Scientist: The residue that catches my eye on this target is a histidine on a helix, with a second histidine just three positions further along. What are we looking at?

Colleague: The HTH araC/xylS-type domain-containing protein from Paenibacillus, possibly one domain of it. Domains of this family typically bind DNA through helix-turn-helix motifs. Nothing here has been measured in an experiment: structures and binding outcomes alike are computational predictions.

Scientist: Then here are the sequences.
Target: MASIAERIGISPAYLSSVFSQREQEGYIKFLTRIRMEQAAKLLKQSPKQKIYDIAVKVGYISSKHFSHVFKQHYGVPPGEYQEQ
Starting binder: GLLREFKEFVKNGDSYYDQIDEMQATGKIDVDKLSSILDKVLAQKKKILRMIQERIEAGVFDPVADGFMRDTVLLMALHLKEVIEGIKARVAQ

Predicted structure:
């Protein structure tokens, strides 16, 4: 939500006030898809980089959370994906 | 404050993932425990989002730091909810 507001010149407070809970869930699923696509790209480009570093680069403070989401999205853990 | 609640949410979330992993690895699924985890996640999410909303209304919202915390809480809570509900649905079959 903050990055969208910055791109279109709308304050974060205004943007937050117009989004319903359902719209927030749609935003979060979209954000997840973008981050997983970026993570998959980084894993292939940097086969020696630590998983937690890639997680941080795509916006995840918890590598456990990142790994679970990645496995859900691609069917394999990020470490296995990185080695294929 | 907000930062303390956020750090605790992340720490608790990591512990919940470990507990879910253990249940799935052993095949011993504790549905009541999963429901309890989900209740705690949703309650803490609601508390943090309320704190952030109060900061927005007070004009002190930091779009970088507070935005990151909001997005992290929304992402982790939604994912944990989906995982828990998926496990409960498979057990109910």
């Amino acid at each position: 939500m903050a990055s969208i507001a910055e791109r279109i010149g709308i304050s974060p407070a205004y943007l937050s006030s117009v989004f319903s809970q359902r719209e927030q869930e749609g935003y979060i699923k979209f954000l997840t898809r973008i981050r997983m696509e970026q993570a998959a790209k980084l894993l292939k480009q940097s086969p020696k980089q630590k998983i937690y570093d890639i997680a941080v680069k795509v916006g995840y403070i918890s590598s456990k959370h990142f790994s679970h989401v990645f496995k859900q999205h691609y069917g394999v853990p990020p470490g296995e994906y990185q080695e294929q | 404050g907000l930062l303390r609640e956020f750090k605790e949410f992340v720490k608790n979330g990591d512990s919940y993932y470990d507990q879910i992993d253990e249940m799935q690895a052993t095949g011993k699924i504790d549905v009541d425990k999963l429901s309890s985890i989900l209740d705690k996640v949703l309650a803490q999410k609601k508390k943090i989002l309320r704190m952030i909303q109060e900061r927005i209304e007070a004009g002190v919202f930091d779009p970088v730091a507070d935005g990151f915390m909001r997005d992290t809480v929304l992402l982790m809570a939604l994912h944990l909810k989906e995982v828990i509900e998926g496990i409960k649905a498979r057990v109910a079959q």
The histidines are target His65 and His68. What meets them?

Colleague: The binder is a small helical protein of 93 residues. In the modelled complex, its helices 1 and 3 make most of the contacts. Tyr17 on helix 1 and His79 on helix 3 both pack against the two histidines. Nearby, binder Asp18 forms a salt bridge with target Lys64, and binder Glu82 forms one with target Lys29.

Scientist: Start with D14Y/L75N. On helix 1, Asp14 hydrogen-bonds to target Ser62 and packs against Lys64; on helix 3, Leu75 packs on target Ile28. Is the double mutation predicted to weaken binding?

Colleague: Yes, it is, so the template stays as it was. The model finds no reliable placement for either new side chain. One likely factor is that Tyr14 lacks the negative charge that Asp14 holds beside Lys64, but the two mutations can't be separated.

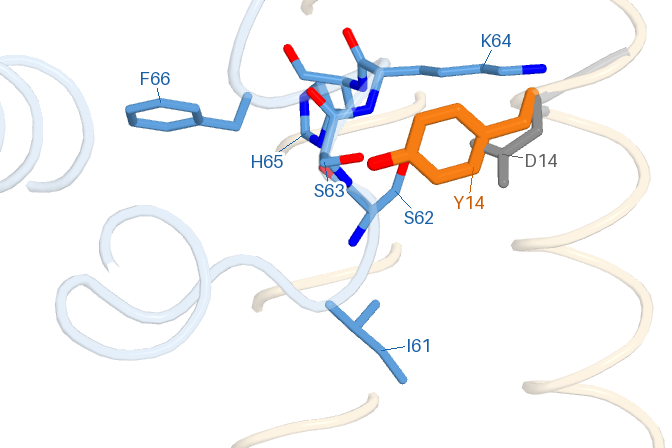
Close-up of D14Y, the variant laid onto the earlier design's pose, with the old side chain gray, the new one orange and target residues Ile61, Ser62, Ser63, Lys64, His65 and Phe66 blue. Throughout, dashed lines are the polar contacts of just the one model drawn; the text counts only contacts that most of the models share.

Scientist: Next is F6Y. Phe6, on helix 1, only grazes target Ile61. Does the mutation bring about stronger predicted binding than the template's?

Colleague: No; predicted binding matches the template, which we keep. Tyr6 grazes Ile61 just as lightly. The swap keeps the aromatic ring and adds only a hydroxyl, which probably matters little at so slight a contact.

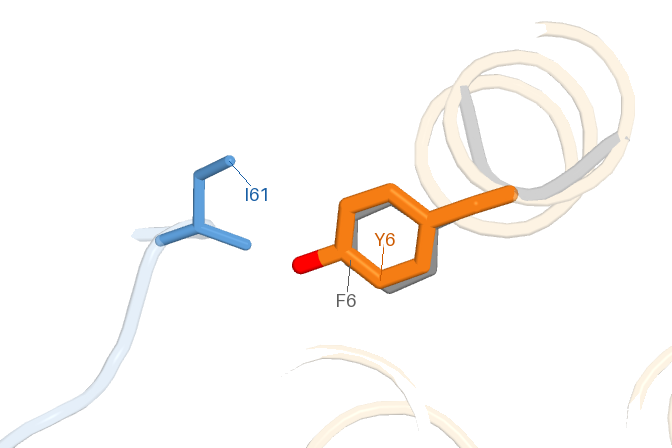
Close-up of F6Y, the old binder laid onto the new pose, with target residue Ile61.

Scientist: I need a binder predicted to be at least as good as the template. Arg70, on helix 3, has no steady contact with the target. Does the R70K variant clear that bar?

Colleague: Yes, it matches the template in the predictions, though with no gain to carry forward. Lys70 makes only a faint contact with target Ser16. Both side chains are long and positively charged, so a similar result is unsurprising.

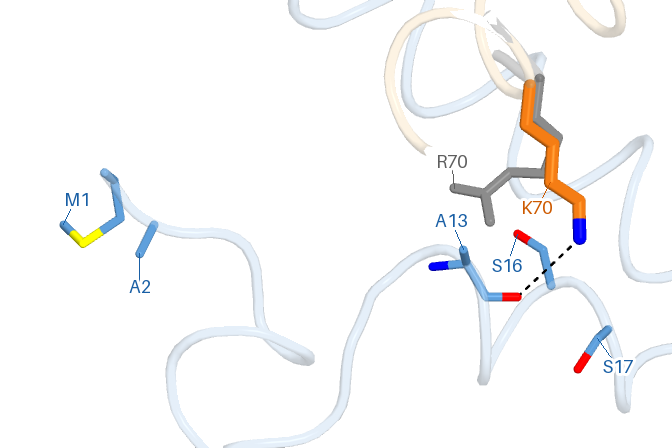
Close-up of R70K, with target residues Met1, Ala2, Ala13, Ser16 and Ser17.

Scientist: For my report I need a short answer: what is the expected effect of F6R/M76T on binding? Phe6 still only grazes Ile61, while Met76, on helix 3, packs on target His65.

Colleague: Expected to diminish binding, so the template is unchanged. Neither Arg6 nor Thr76 settles into a dependable position. Threonine is smaller than methionine and offers less surface to His65, which may contribute, but the charge brought in at position 6 could matter too.

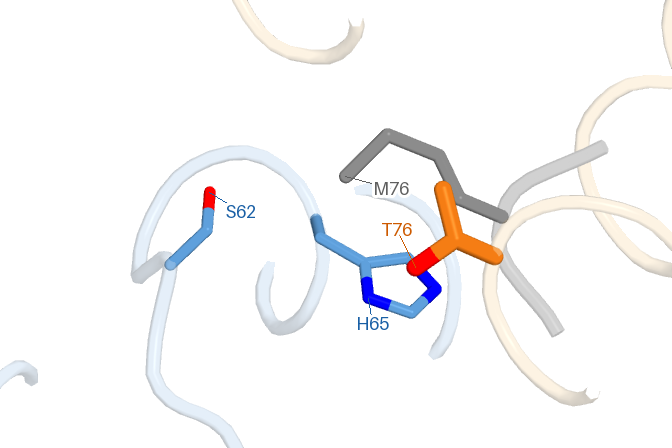
Close-up of M76T, with target residues Ser62 and His65.

Scientist: Say we engineered I56A into the binder. Ile56 sits on helix 2 and has only marginal contact with target Ala13 and Ser16. Gain, loss, or no real change in predicted binding?

Colleague: Loss, and the template stays. Ala56 has no confidently modelled contacts. The little that Ile56 touches doesn't explain the result; perhaps the smaller side chain leaves the binder's own packing looser, but that is a guess.

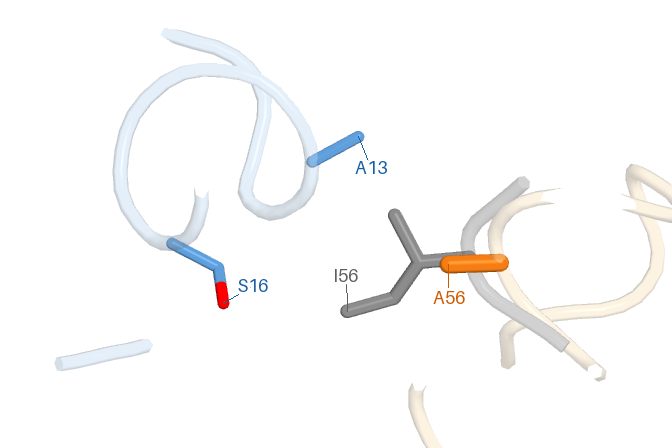
Close-up of I56A, the variant laid onto the earlier design's pose, with target residues Ala13 and Ser16.

Scientist: What's the predicted effect of L74Y/M76S? Both residues are on helix 3: Leu74 packs on target Ile28, and Met76 on His65.

Colleague: Negative. We go on with the same template. Neither replacement has a trustworthy placement. Serine is small and polar, so it probably can't cover His65 as methionine does, but the larger Tyr74 may share the blame.

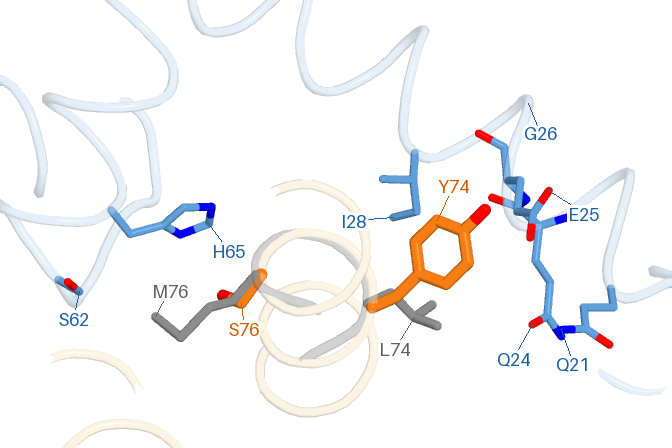
Close-up of M76S and L74Y, the variant laid onto the earlier design's pose, with target residues Gln21, Gln24, Glu25, Gly26, Ile28, Ser62 and His65.

Scientist: Back to position 70, where the template's arginine has no steady contact. Does R70F weaken predicted binding?

Colleague: No, it strengthens it, and R70F becomes part of the template. Phe70 packs on target Phe19 and Tyr27. Elsewhere, binder Lys45 gains a hydrogen bond to target Gln24 and Leu75 reaches Leu31, while Leu78 lets go of Lys29. The likely reason is that an aromatic side chain suits these two aromatic neighbors.

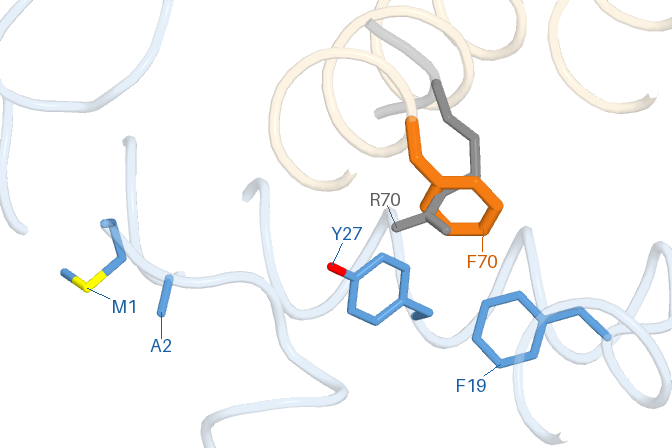
Close-up of R70F, with target residues Met1, Ala2, Phe19 and Tyr27.

Scientist: On that new template, Met76 still packs on His65. Does M76I bring about stronger predicted binding than the template's?

Colleague: No, predicted binding weakens, so Met76 stays. Yet Ile76 still packs on His65, and binder Phe68 even gains a contact with target Gly59. The listed contacts don't account for the loss.

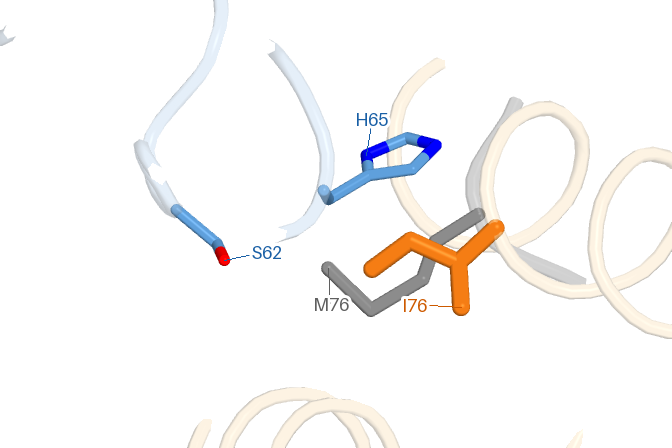
Close-up of M76I, with target residues Ser62 and His65.

Scientist: I still need at least the template's predicted binding. Phe68, on helix 3, packs on target Ile61. Does the F68L variant clear that bar?

Colleague: Yes, it matches it, and Phe68 is retained. Leu68 also packs on Ile61. Leu75 picks up target Tyr60, while Val10 loses its contact with Ile61. Both side chains at position 68 are hydrophobic, which probably suits Ile61 equally well.

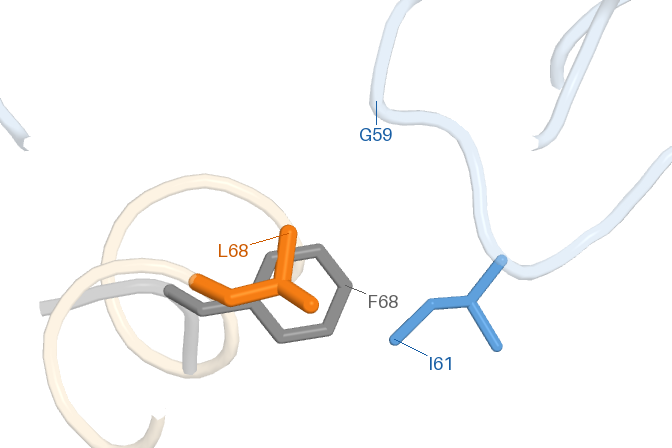
Close-up of F68L, with target residues Gly59 and Ile61.

Scientist: Another short answer for the report, please: what is the expected effect of F68M/L74Y on binding? Phe68 packs on Ile61, and in this template Leu74 packs on target Gln24, Tyr27 and Ile28.

Colleague: Expected to diminish binding, by a large margin, so neither mutation is kept. The model places neither new side chain with confidence. Tyrosine is bulkier and more polar than leucine, which may not suit position 74, but Met68 could be involved as well.

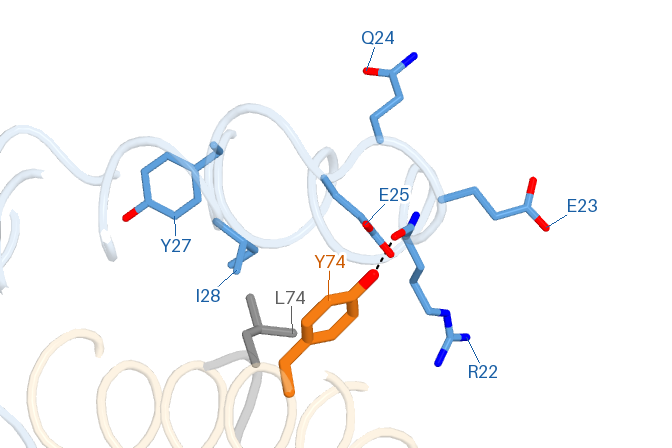
Close-up of L74Y, with target residues Arg22, Glu23, Gln24, Glu25, Tyr27 and Ile28.

Scientist: Say we engineered F68H/F70R into the binder. Phe68 packs on Ile61, Phe70 on Phe19 and Tyr27, and the second mutation restores the original arginine. Gain, loss, or no real change in predicted binding?

Colleague: Gain, and a large one; both mutations enter the template. The His68 side chain hydrogen-bonds to the backbone of target Gly59 and still packs on Ile61, while Arg70 packs on Ser16. The whole pose shifts: Phe6 now packs on Ile61, but Lys45 loses its hydrogen bond to Gln24, Leu74 its contact with Gln24, and Leu75 its contact with Leu31. Histidine is both aromatic and polar, which may let it do two jobs here. Still, the pair was tried together, so neither mutation earns the credit alone.

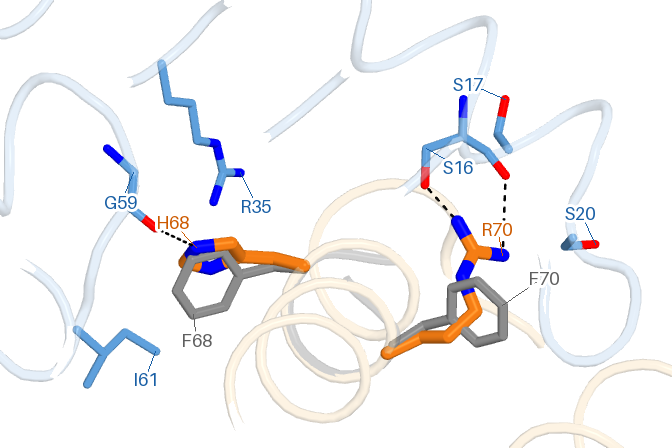
Close-up of F70R and F68H, the old binder laid onto the new pose, with target residues Ser16, Ser17, Ser20, Arg35, Gly59 and Ile61.

Scientist: With His68 and Arg70 in place, Met76 still packs on His65. What's the predicted effect of M76I now?

Colleague: Negative, and strongly so. The template keeps Met76. This time Ile76 has no reliable modelled position, so there are no contacts from which to read a cause.

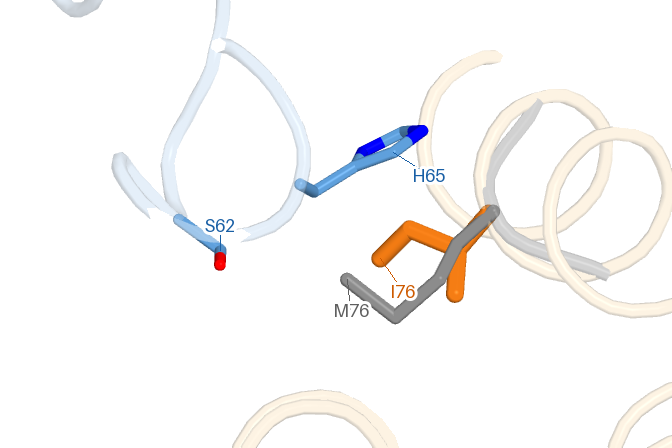
Close-up of M76I, the variant laid onto the earlier design's pose, with target residues Ser62 and His65.

Scientist: Position 75 next, where Leu75 packs on target Ile28. Does L75D weaken predicted binding?

Colleague: No, it strengthens it, and Asp75 joins the template. Asp75 still packs on Ile28, and it adds both packing and a hydrogen bond with target Tyr60. Binder Tyr17 also gains packing on Lys64. The likely reason is polarity: aspartate can hydrogen-bond to Tyr60, whereas leucine's side chain cannot.

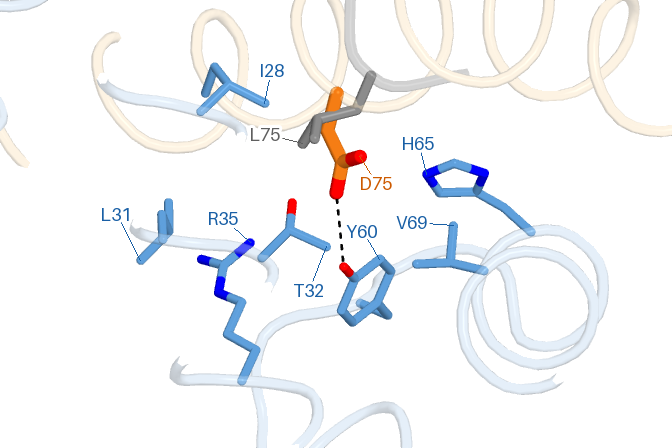
Close-up of L75D, with target residues Ile28, Leu31, Thr32, Arg35, Tyr60, His65 and Val69.

Scientist: Now D75M/H79Q. Asp75 has the contacts you just described; His79, also on helix 3, packs on target His65, His68 and Val69 and hydrogen-bonds to Gln72. Does the pair bring about stronger predicted binding than the template's?

Colleague: No, predicted binding weakens greatly, and both original residues stay. Met75 packs widely, on Ile28, Leu31, Thr32, Arg35 and Tyr60, but the hydrogen bond to Tyr60 is gone. Gln79 keeps only Val69. Losing polar contacts at both positions probably outweighs the extra packing, though the shares can't be divided.

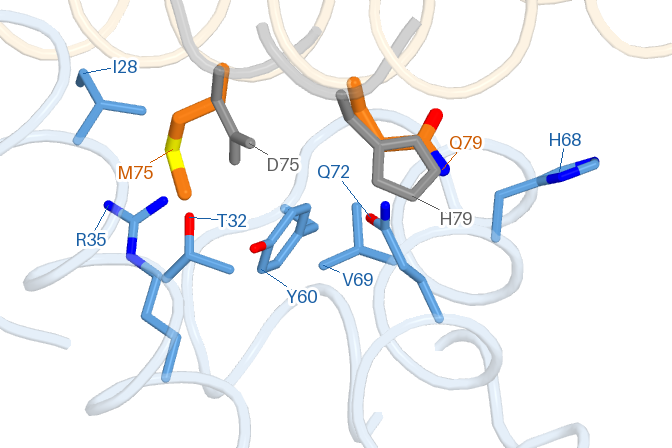
Close-up of D75M and H79Q, with target residues Ile28, Thr32, Arg35, Tyr60, His68, Val69 and Gln72.

Scientist: The bar is still the template's predicted binding. Asp14 hydrogen-bonds to Ser62 and packs on Lys64; Asp71, on helix 3, hydrogen-bonds to target Tyr27 and packs on Tyr27 and Leu31. Does the D14L/D71N variant clear it?

Colleague: No, it falls far short, and both aspartates remain. Neither new side chain is placed confidently. The design gives up two negative charges, and leucine's side chain can't replace Asp14's hydrogen bond. That may explain much of the loss, but not which position matters more.

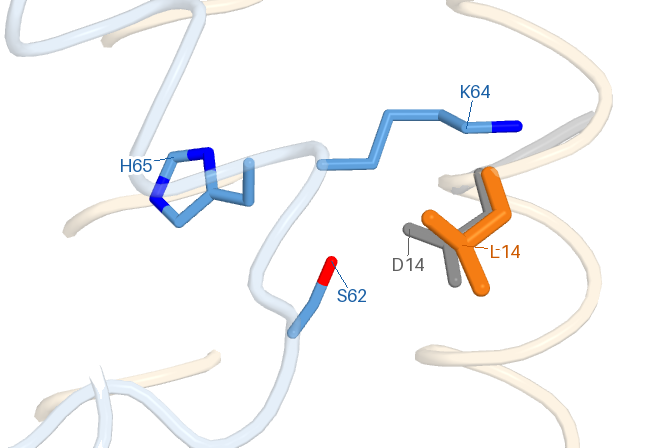
Close-up of D14L, the variant laid onto the earlier design's pose, with target residues Ser62, Lys64 and His65.

Scientist: One for the report: what is the expected effect of L49M/D75L on binding? Leu49, on helix 2, barely meets target Gln24, and Asp75 packs on Ile28 and Tyr60 with its hydrogen bond to Tyr60.

Colleague: Expected to diminish binding, so the template holds. Met49 has no steady contact. Leu75 packs on Ile28 but loses Tyr60 altogether, while Leu78 gains Ile28. The lost hydrogen bond is a plausible cause, since leucine offers no polar group there, though L49M can't be fully excluded.

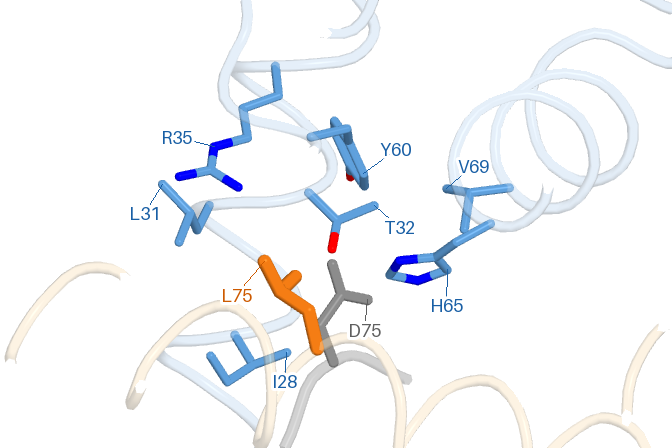
Close-up of D75L, with target residues Ile28, Leu31, Thr32, Arg35, Tyr60, His65 and Val69.

Scientist: Say we engineered D75P into the binder, replacing that same aspartate. Gain, loss, or no real change in predicted binding?

Colleague: Loss; Asp75 stays. Pro75 packs on Ile28 but not Tyr60. Asp71 gains a hydrogen bond from its backbone to target Arg35, and Leu78 gains Ile28, but His68 loses its hydrogen bond to the Gly59 backbone. Proline's nonpolar side chain can't restore the bond to Tyr60, which probably counts against it.

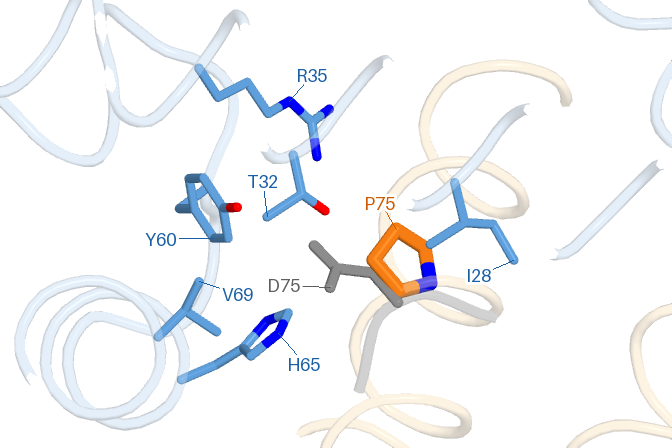
Close-up of D75P, with target residues Ile28, Thr32, Arg35, Tyr60, His65 and Val69.

Scientist: So which design is predicted best overall?

Colleague: The current template. It differs from the starting binder by F68H and L75D, since position 70 is back to arginine, and its predicted binding is far stronger than the start's.
Best design: GLLREFKEFVKNGDSYYDQIDEMQATGKIDVDKLSSILDKVLAQKKKILRMIQERIEAGVFDPVADGHMRDTVLDMALHLKEVIEGIKARVAQ

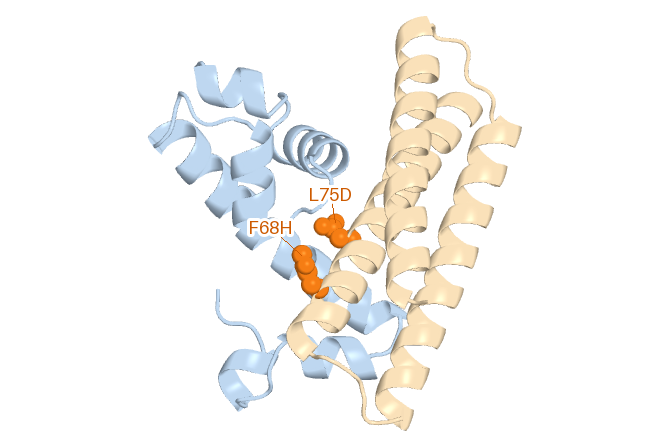
The whole final complex, with the target pale blue, the binder pale orange and the side chains that differ from the start shown as orange spheres.

Scientist: What does this target want from a binder?

Colleague: On helix 1, the predictions favor acids facing Lys64 and its surroundings: Asp14 for Ser62 and Lys64, Asp18 for the salt bridge to Lys64, and Asp21 for a hydrogen bond to His68. Tyr17 lies among them, against Lys64, His65 and His68. Only Asp14 was varied, and both replacements lost ground alongside a second mutation.

On helix 3, position 75 favors a small acid that can reach Tyr60 while touching Ile28. Leucine and proline there look weaker, and so does methionine when paired with H79Q. Position 76 favors methionine against His65: isoleucine alone lost twice, and threonine and serine lost in pairs. At position 68, phenylalanine and leucine look equivalent, while histidine appears in the best design, though it arrived together with F70R. Position 70 remains open, because phenylalanine beat arginine only before that joint change.

I'd also keep Leu74 on Gln24 and Ile28, Asp71 on Tyr27, His79 on the histidine pair and Gln72, and Glu82 on Lys29. Tyrosine at 74 lost both times, each time with a partner mutation, so treat it with caution rather than as ruled out.

Scientist: And the general habit to avoid?

Colleague: Trading a well-placed polar contact for more greasy surface. Met75 touches more of the target than Asp75, yet its design is predicted to be far weaker. Don't ignore quiet positions either: Ile56 barely meets the target, and trimming it still costs predicted binding.